The starting design was a 124-residue nanobody that sat against a calcium-binding protein from Thalassospira, mainly through its CDR2 and CDR3 loops.

Target sequence: MTINIDLNADASGNGVDLHGVIEDFNANFSLGSGNHGTFYTGLLDTTLSYSGTQYYAEDKDSSSSYTGGVLATAGDDSFAYDISSHTITGDLDGFSFGETLGYNADYSGYEFTDSSVDISNLGLSGSDTNDVLVDIYTGSTDALESAFASQGVAINGSSGADVIEGWSGDDVLTGNGGADVFEFDASASFGDDTITDFEDGSDMIGLDYNDVTISGDASHTVITHANGTVTLAGVDFATIDQNDFV

Starting nanobody: QVQLVESGGGLVQAGDSLRVSCAGSGFTSSFLVAGWFRQAPGKEREFVASITNHGKAAYADSVRGRFTISRDNAESMMYLQMNSLKPEDTAVYYCAARKYFSFFGEDPKEYDYWGQGTQVTVSS

Predicted starting complex, target first:
């Protein structure tokens, strides 16, 4: 099952800079004194819980510029914190970034009404779950991003103009609406990626035109770079030129 | 073996600033949290500030806005800049560290690695 990353436009229709959201969390998110995130057990309870079907953490540091937080959703095995080993166990299937976290009685759980990034099918367990959730506590997404790099991801853009970038795995990128920019880290391996809906004249490729070779036929384009390839599904390679590159 | 060593304590007057430092052989990014505690005579050791291996700081209410914690994992150093010092800040200041996540992160019992302490005295 492929890890799925959905981008959601904000209320004004602005798209999402995916790596920008992650970088902002790493740079600016802070839990503050005495905070450790919260497990939701399935009951509305204001007392401390060591287990639950969701784990959420909001920035409560009054000196921080970060707004909002993150929400992790368990799979088949709920999250549990073992006090004696200081580890969190369970299955980690969902992870979201957003600003306004609230309880939704119809859903019987917490959600962001304004999530910018919703991740599903993480399929993590054991020490991988622990590492992702402990990273939240320390203000990092290193373990989460390692999962993306190791498995390849499907990224689905919002209705707005997005900046979409994968990791080193073989990724499937869909822009949907808006004039999107598909970015690739030219300094490291970015894998063999596919853009499913590239719109010539609207979308852009974030690679240097001078560093690539363009090939293909009337039904697809292959952009070859020293560090990976990008396939534009359904795009006649003859229509791709330097004006499609940032 | 991990050893933590504080330095920079001393006698200052109310309103002054002072910077204390913590150096640690083996003090690395593997310490998820490092922090400062203080203990005045006849009192329990109390939390002052902490900082994660990713630079995220937390402060006790009594010092927030006056003290700044920082950490340099590459140099194995942690610092506490203490501004606007008050006589009630007089204490032995200890650096401490732990390698794990904890729901009880302000409790000194959750820290496995400790320095010997440095005296800070703030005269009126």
């Amino acid at each position: 099952m492929t890890i799925n990353i959905d981008l959601n436009a904000d209320a004004s229709g602005n798209g999402v800079d995916l790596h920008g959201v992650i970088e902002d969390f790493n740079a600016n998110f802070s839990l503050g004194s005495g905070n450790h995130g919260t497990f939701y057990t399935g009951l509305l309870d204001t007392t401390l819980s060591y287990s639950g079907t969701q784990y959420y953490a909001e920035d409560k540091d009054s000196s921080s510029s970060y707004t909002g937080g993150v929400l992790a959703t368990a799979g088949d095995d709920s999250f549990a914190y073992d006090i004696s080993s200081h580890t969190i166990t369970g299955d980690l299937d969902g992870f979201s970034f957003g600003e306004t976290l609230g309880y939704n009685a119809d859903y019987s759980g917490y959600e962001f009404t304004d999530s910018s990034v919703d991740i599903s099918n993480l399929g993590l367990s054991g020490s991988d779950t622990n590492d992702v959730l402990v990273d939240i506590y320390t203000g990092s997404t290193d373990a989460l991003e390692s999962a993306f790099a190791s498995q390849g991801v499907a990224i689905n853009g919002s209705s707005g103009a997005d900046v979409i970038e994968g990791w080193s795995g073989d990724d499937v990128l869909t822009g949907n609406g808006g004039a999107d920019v598909f970015e690739f880290d030219a300094s490291a391996s970015f894998g063999d990626d596919t853009i499913t809906d590239f719109e010539d004249g609207s979308d852009m490729i974030g690679l240097d035109y001078n560093d690539v070779t363009i090939s293909g036929d009337a039904s697809h384009t292959v952009i070859t770079h020293a560090n990976g390839t990008v396939t534009l599904a359904g795009v006649d390679f003859a229509t791709i030129d330097q004006n499609d590159f940032v | 073996q991990v050893q933590l060593v504080e330095s920079g304590g001393g006698l200052v007057q109310a309103g002054d600033s002072l910077r204390v430092s913590c150096a640690g052989s083996g003090f690395t990014s593997s310490f998820l949290v490092a922090g400062w505690f203080r203990q005045a005579p006849g009192k329990e050791r109390e939390f002052v500030a902490s900082i994660t291996n990713h630079g995220k700081a937390a402060y006790a209410d009594s010092v927030r806005g006056r003290f700044t914690i920082s950490r340099d994992n590459a140099e194995s150093m942690m610092y506490l800049q203490m501004n606007s010092l008050k006589p009630e800040d007089t204490a032995v200041y200890y650096c401490a560290a732990r390698k794990y996540f904890s729901f009880f992160g302000e409790d000194p019992k959750e820290y496995d690695y400790w320095g010997q302490g440095t005296q800070v005295t703030v005269s009126s």

Residues are numbered sequentially along each chain, not by an antibody scheme. In CDR3, Phe101, Phe103 and Phe104 lay against a largely aromatic target surface that included Phe39, Tyr50, Tyr81 and Tyr137. CDR2 hydrogen-bonded to the target's backbone, and Leu32 of CDR1 rested on a target helix. All structures here were computed, so every effect on binding is a prediction rather than a measurement. Each design was built from, and compared with, the best so far, called the incumbent.

The first design made the swap Phe103→Trp in CDR3, where the phenylalanine touched target His36, Phe39, Leu48, Tyr50 and Tyr81. Predicted affinity rose, and this became the incumbent. Tryptophan kept most of that packing and hydrogen-bonded to target His36, while its backbone bonded to Tyr81. The indole probably suited this pocket by combining a broad aromatic face with a hydrogen-bond donor.

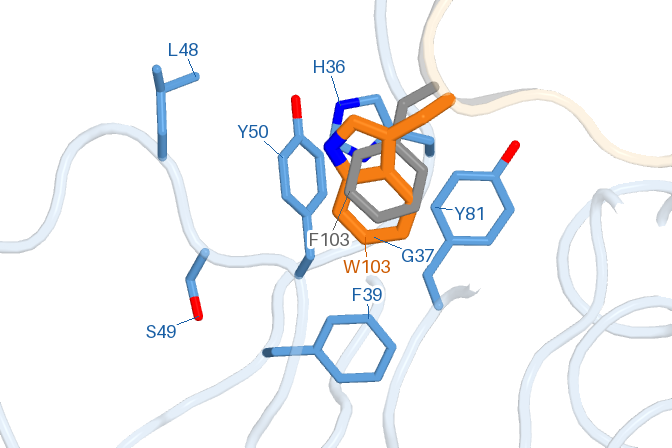
Phe103→Trp, with the old side chain gray, the new one orange, and target residues including His36, Phe39 and Tyr81 blue. Here and below, any dashes link polar atoms that lie close in one sampled model; a bond that most other predictions lack is treated as absent in the text.

Next came Lys56→Asn/Ser102→Gly. Lys56, in CDR2, hydrogen-bonded to the backbone of target Asn26 and Phe29, while Ser102, in CDR3, only grazed Tyr81, His86 and Tyr137. The design ranked far worse and could not be placed reliably on the target. Asparagine may have been too short to reach the backbone, or glycine may have loosened CDR3.

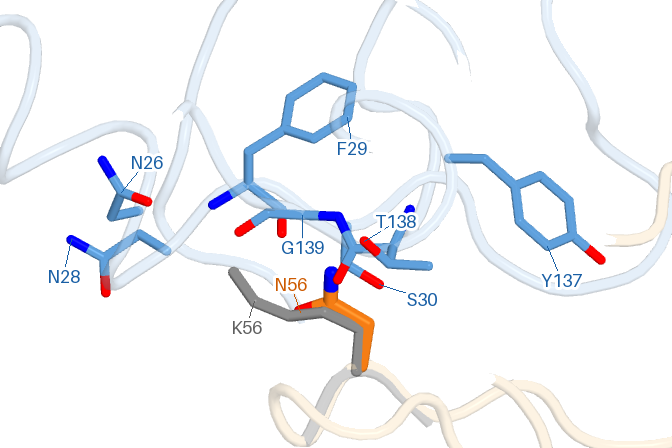
Lys56→Asn, laid onto the earlier design's pose, near target Asn26, Phe29 and Gly139.

Ala58→His changed a small CDR2 residue lying against target Gly32 and Ser33. The design was predicted to bind more weakly. Histidine retained that packing and added hydrogen bonds to target Ser30 and the Gly32 backbone, so the contacts did not explain the decline.

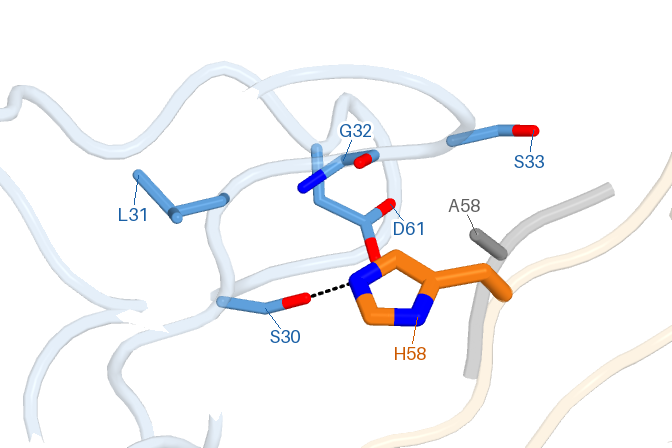
Ala58→His beside target Ser30, Gly32 and Ser33.

Tyr100→Ile/Phe101→Lys altered neighbors in CDR3. Tyr100 leaned on target His86, and Phe101 nestled among His36, Tyr81, Ile88, Val134 and Tyr137. Predicted affinity fell sharply, and no dependable complex emerged. Burying a charge in the hydrophobic site of Phe101 was a plausible cause, though the swaps were not separated.

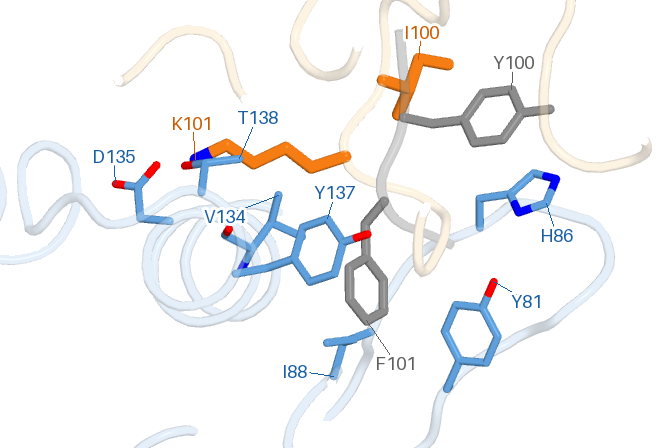
Tyr100→Ile/Phe101→Lys, laid onto the earlier pose, with target Tyr81, His86, Ile88 and Tyr137.

Thr52→Asp/Trp103→Val involved both main loops. Thr52, in CDR2, hydrogen-bonded to the backbone of target Thr138, and Trp103 filled the aromatic pocket. This design ranked far below the incumbent, with its position on the target uncertain. Valine probably underfilled the pocket, and aspartate lacks threonine's hydroxyl donor; either could have mattered.

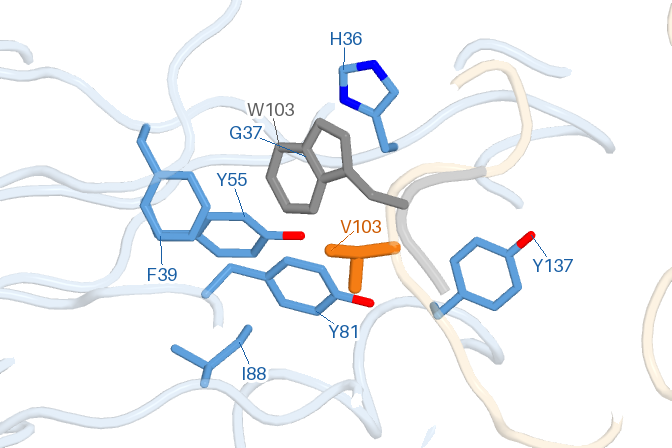
Trp103→Val among target His36, Phe39, Tyr55 and Tyr81.

Arg98→Ala/Trp103→Phe replaced a CDR3 arginine that hydrogen-bonded to target Tyr137, along with the tryptophan bonded to His36. Binding was predicted to be far weaker, and no convincing arrangement was found. Because the starting design had formed an interface with Phe103, losing the arginine was the likelier reason for so large a drop.

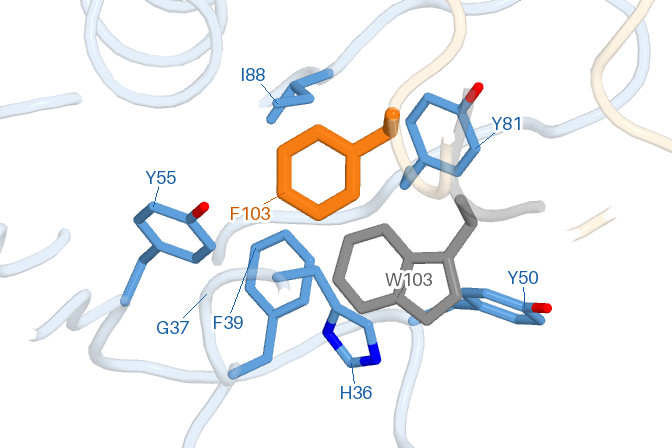
Trp103→Phe among target His36, Phe39, Tyr50 and Tyr81.

Glu110→Tyr changed a CDR3 residue that just brushed target His86. The design ranked worse. Tyrosine found no lasting contact, and binder Phe101 lost its backbone hydrogen bond to His86, although His54, Lys56 and Trp103 of the binder gained contacts. These mixed shifts offered no clear explanation.

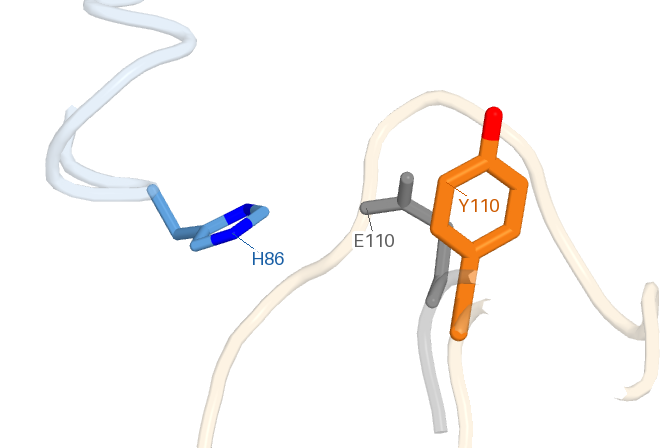
Glu110→Tyr near target His86.

Phe101→Val exchanged the ring seated among target His36, Tyr81, Ile88, Val134 and Tyr137 for a small branched side chain. Predicted affinity fell steeply. Valine made a backbone hydrogen bond to Tyr81 but packed against only Val134 and Tyr137, and binder Trp103 lost its own backbone bond to Tyr81. Hydrophobicity alone was apparently insufficient without the bulk to span the site.

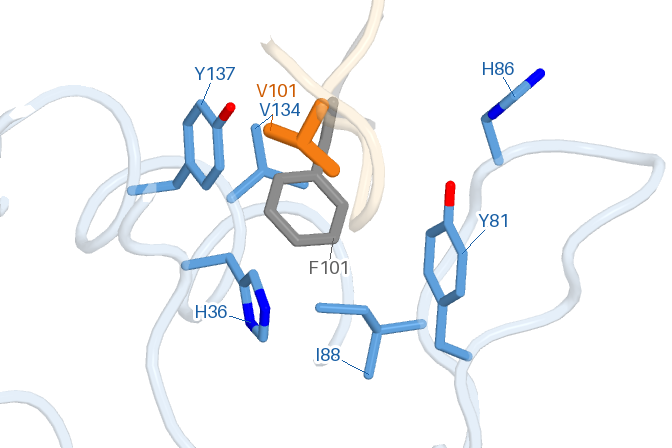
Phe101→Val with target Tyr81, Ile88, Val134 and Tyr137.

Tyr59→Asn/Ser102→Glu followed. The backbone of Tyr59, in CDR2, hydrogen-bonded to target Ser33, while Ser102 lay loosely beside Tyr81, His86 and Tyr137. The pair ranked far worse. Glu102 gained a hydrogen bond to target His86, but Asn59 hardly reached Ser33, and binder Phe101 and Trp103 lost their backbone bonds to the target. The new bond may have come at the expense of how the loops sat.

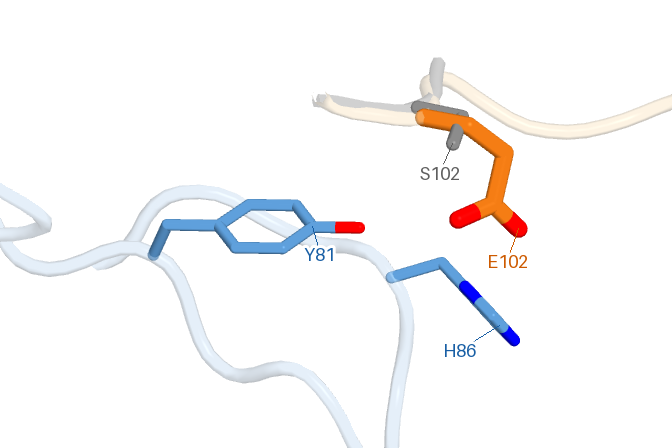
Ser102→Glu beside target Tyr81 and His86.

Tyr100→Leu/Glu106→His stayed within CDR3. Tyr100 rested on target His86, and Glu106 hydrogen-bonded to Ser33 and the Gly34 backbone. The design was predicted to bind more tightly and became the incumbent, carrying both swaps forward with Trp103. Leu100 still touched His86, while His106 bonded to the Ser33 backbone and lay against Asn35. Elsewhere, binder Val33 and Thr52 gained contact with target Tyr137, and binder His54 bonded to Ser140. The loops may have settled more snugly, but neither swap could be credited alone.

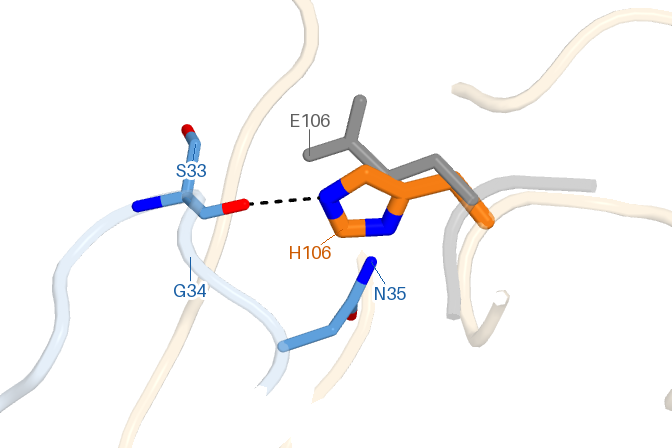
Glu106→His beside target Ser33, Gly34 and Asn35.

On this new incumbent, Arg98→Met/Phe104→Val changed the CDR3 residues that bonded to target Tyr137 and leaned on Tyr50, respectively. The design ranked far worse, without a trustworthy placement. Methionine cannot donate arginine's hydrogen bond, and valine offers less surface than a ring, so both swaps may have contributed.

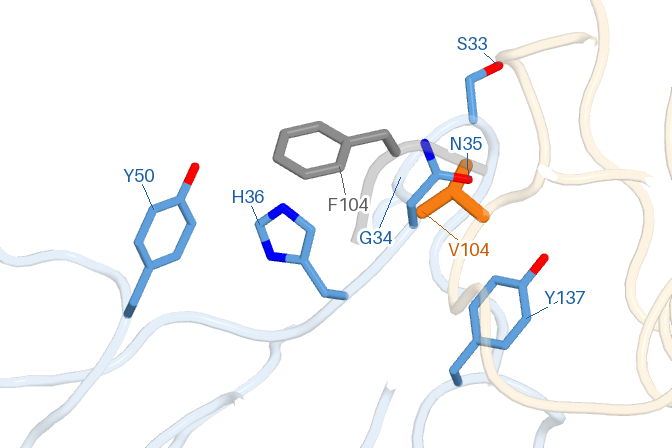
Phe104→Val, laid onto the earlier pose, near target Asn35, His36 and Tyr50.

Leu32→Phe/His54→Ile turned to CDR1 and CDR2. Leu32 touched target Val134, Tyr137 and Thr138, and His54 hydrogen-bonded to Ser140 and Asp142. Predicted affinity fell a long way, and the modeled complex was too uncertain to read. Phenylalanine may have crowded the helix, while isoleucine had no polar group to offer those partners.

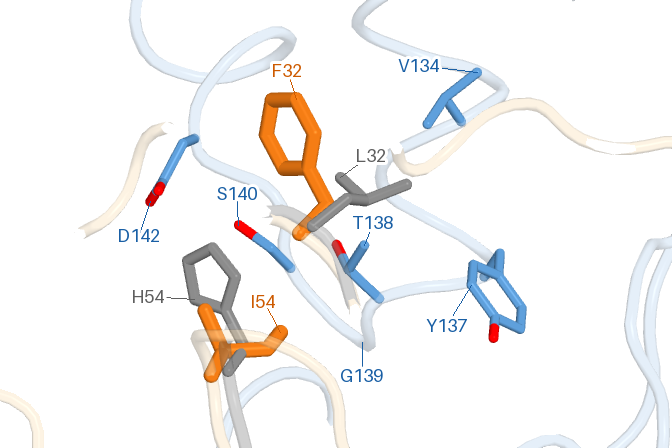
Leu32→Phe/His54→Ile, laid onto the earlier pose, with target Val134, Thr138, Ser140 and Asp142.

Arg98→Lys exchanged one positive side chain for another at the hydrogen bond to target Tyr137. The design was predicted to bind far more weakly and had no well-defined position. Charge alone therefore seemed inadequate. Arginine's reach and flat guanidinium group probably mattered, consistent with the designs that carried alanine or methionine here.

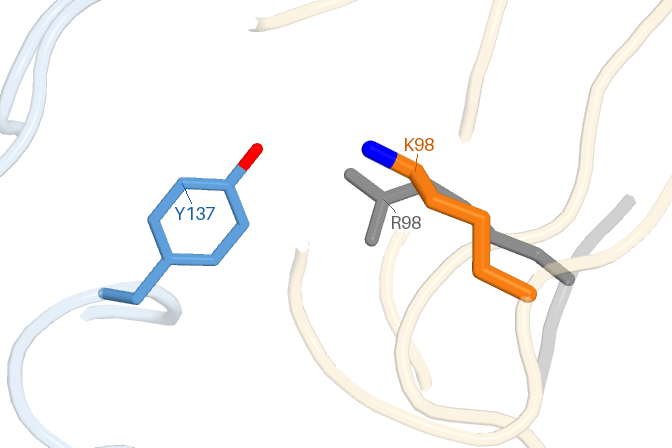
Arg98→Lys beside target Tyr137.

Ala57→Tyr enlarged a CDR2 residue in faint contact with target Ser30 and Gly32. It ranked far worse. Tyrosine merely skimmed those residues, along with Asp61 and Ser63, and binder Thr52 lost its hydrogen bond to the Thr138 backbone. The ring may have displaced CDR2 while gaining little in return.

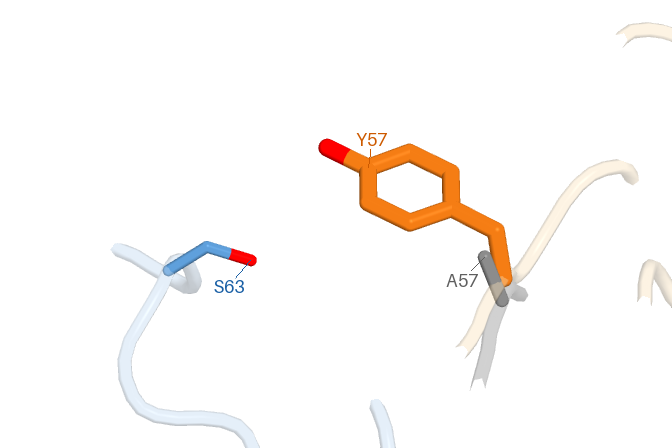
Ala57→Tyr near target Ser63.

Lys56→Ser changed the CDR2 side chain that by then hydrogen-bonded to the backbone of target Asn26, Phe29 and Gly139. Predicted affinity fell greatly, and the nanobody could not be positioned with any certainty. Lysine's long arm and charged tip probably bridged backbone carbonyls on separate stretches of the target, which neither serine nor the earlier asparagine was likely to manage.

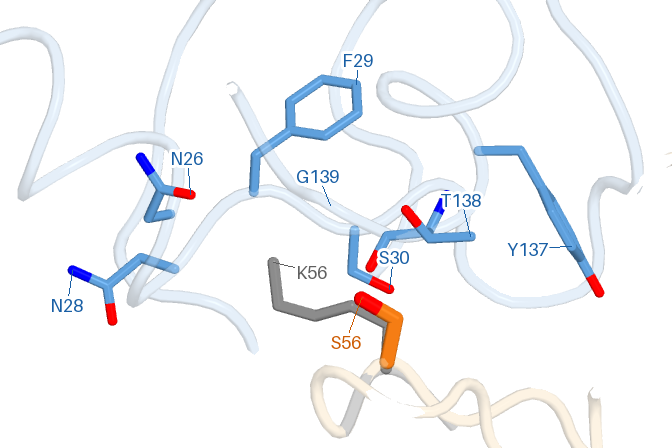
Lys56→Ser, laid onto the earlier pose, near target Asn26, Phe29 and Gly139.

The best design overall was Tyr100→Leu/Phe103→Trp/Glu106→His, which ranked better than the start and had a confidently predicted interface.

Its sequence: QVQLVESGGGLVQAGDSLRVSCAGSGFTSSFLVAGWFRQAPGKEREFVASITNHGKAAYADSVRGRFTISRDNAESMMYLQMNSLKPEDTAVYYCAARKLFSWFGHDPKEYDYWGQGTQVTVSS

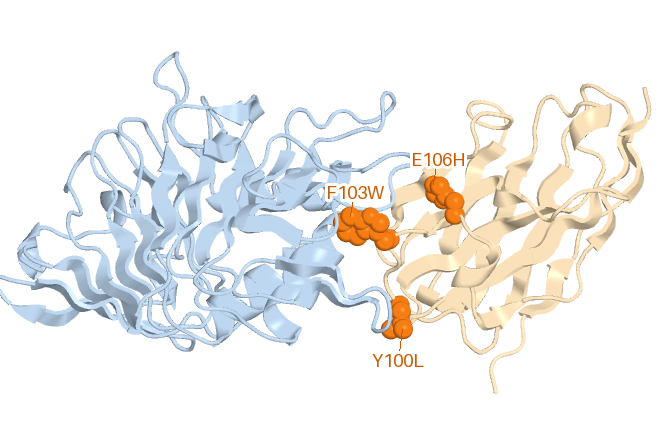
The whole final complex, with the target pale blue, the binder pale orange and the side chains that differ from the start as orange spheres.

Against this target, the predictions favored large aromatic side chains at the center of CDR3: phenylalanine at 101 to span the hydrophobic site, and tryptophan at 103 to fill its pocket and hydrogen-bond to target His36. They also favored long, positive donors, specifically binder Lys56 for the target's backbone and Arg98 for target Tyr137. Binder Leu100 and His106 were favored as a pair. Leu32, Thr52, His54, Tyr59 and Phe104 supplied the binder's surrounding packing and hydrogen bonds and looked worth keeping, though each was changed only alongside another residue. The predictions argued against shrinking the central rings, shortening Lys56, replacing Arg98 even with lysine, and adding bulky rings at binder positions 57, 58 or 110.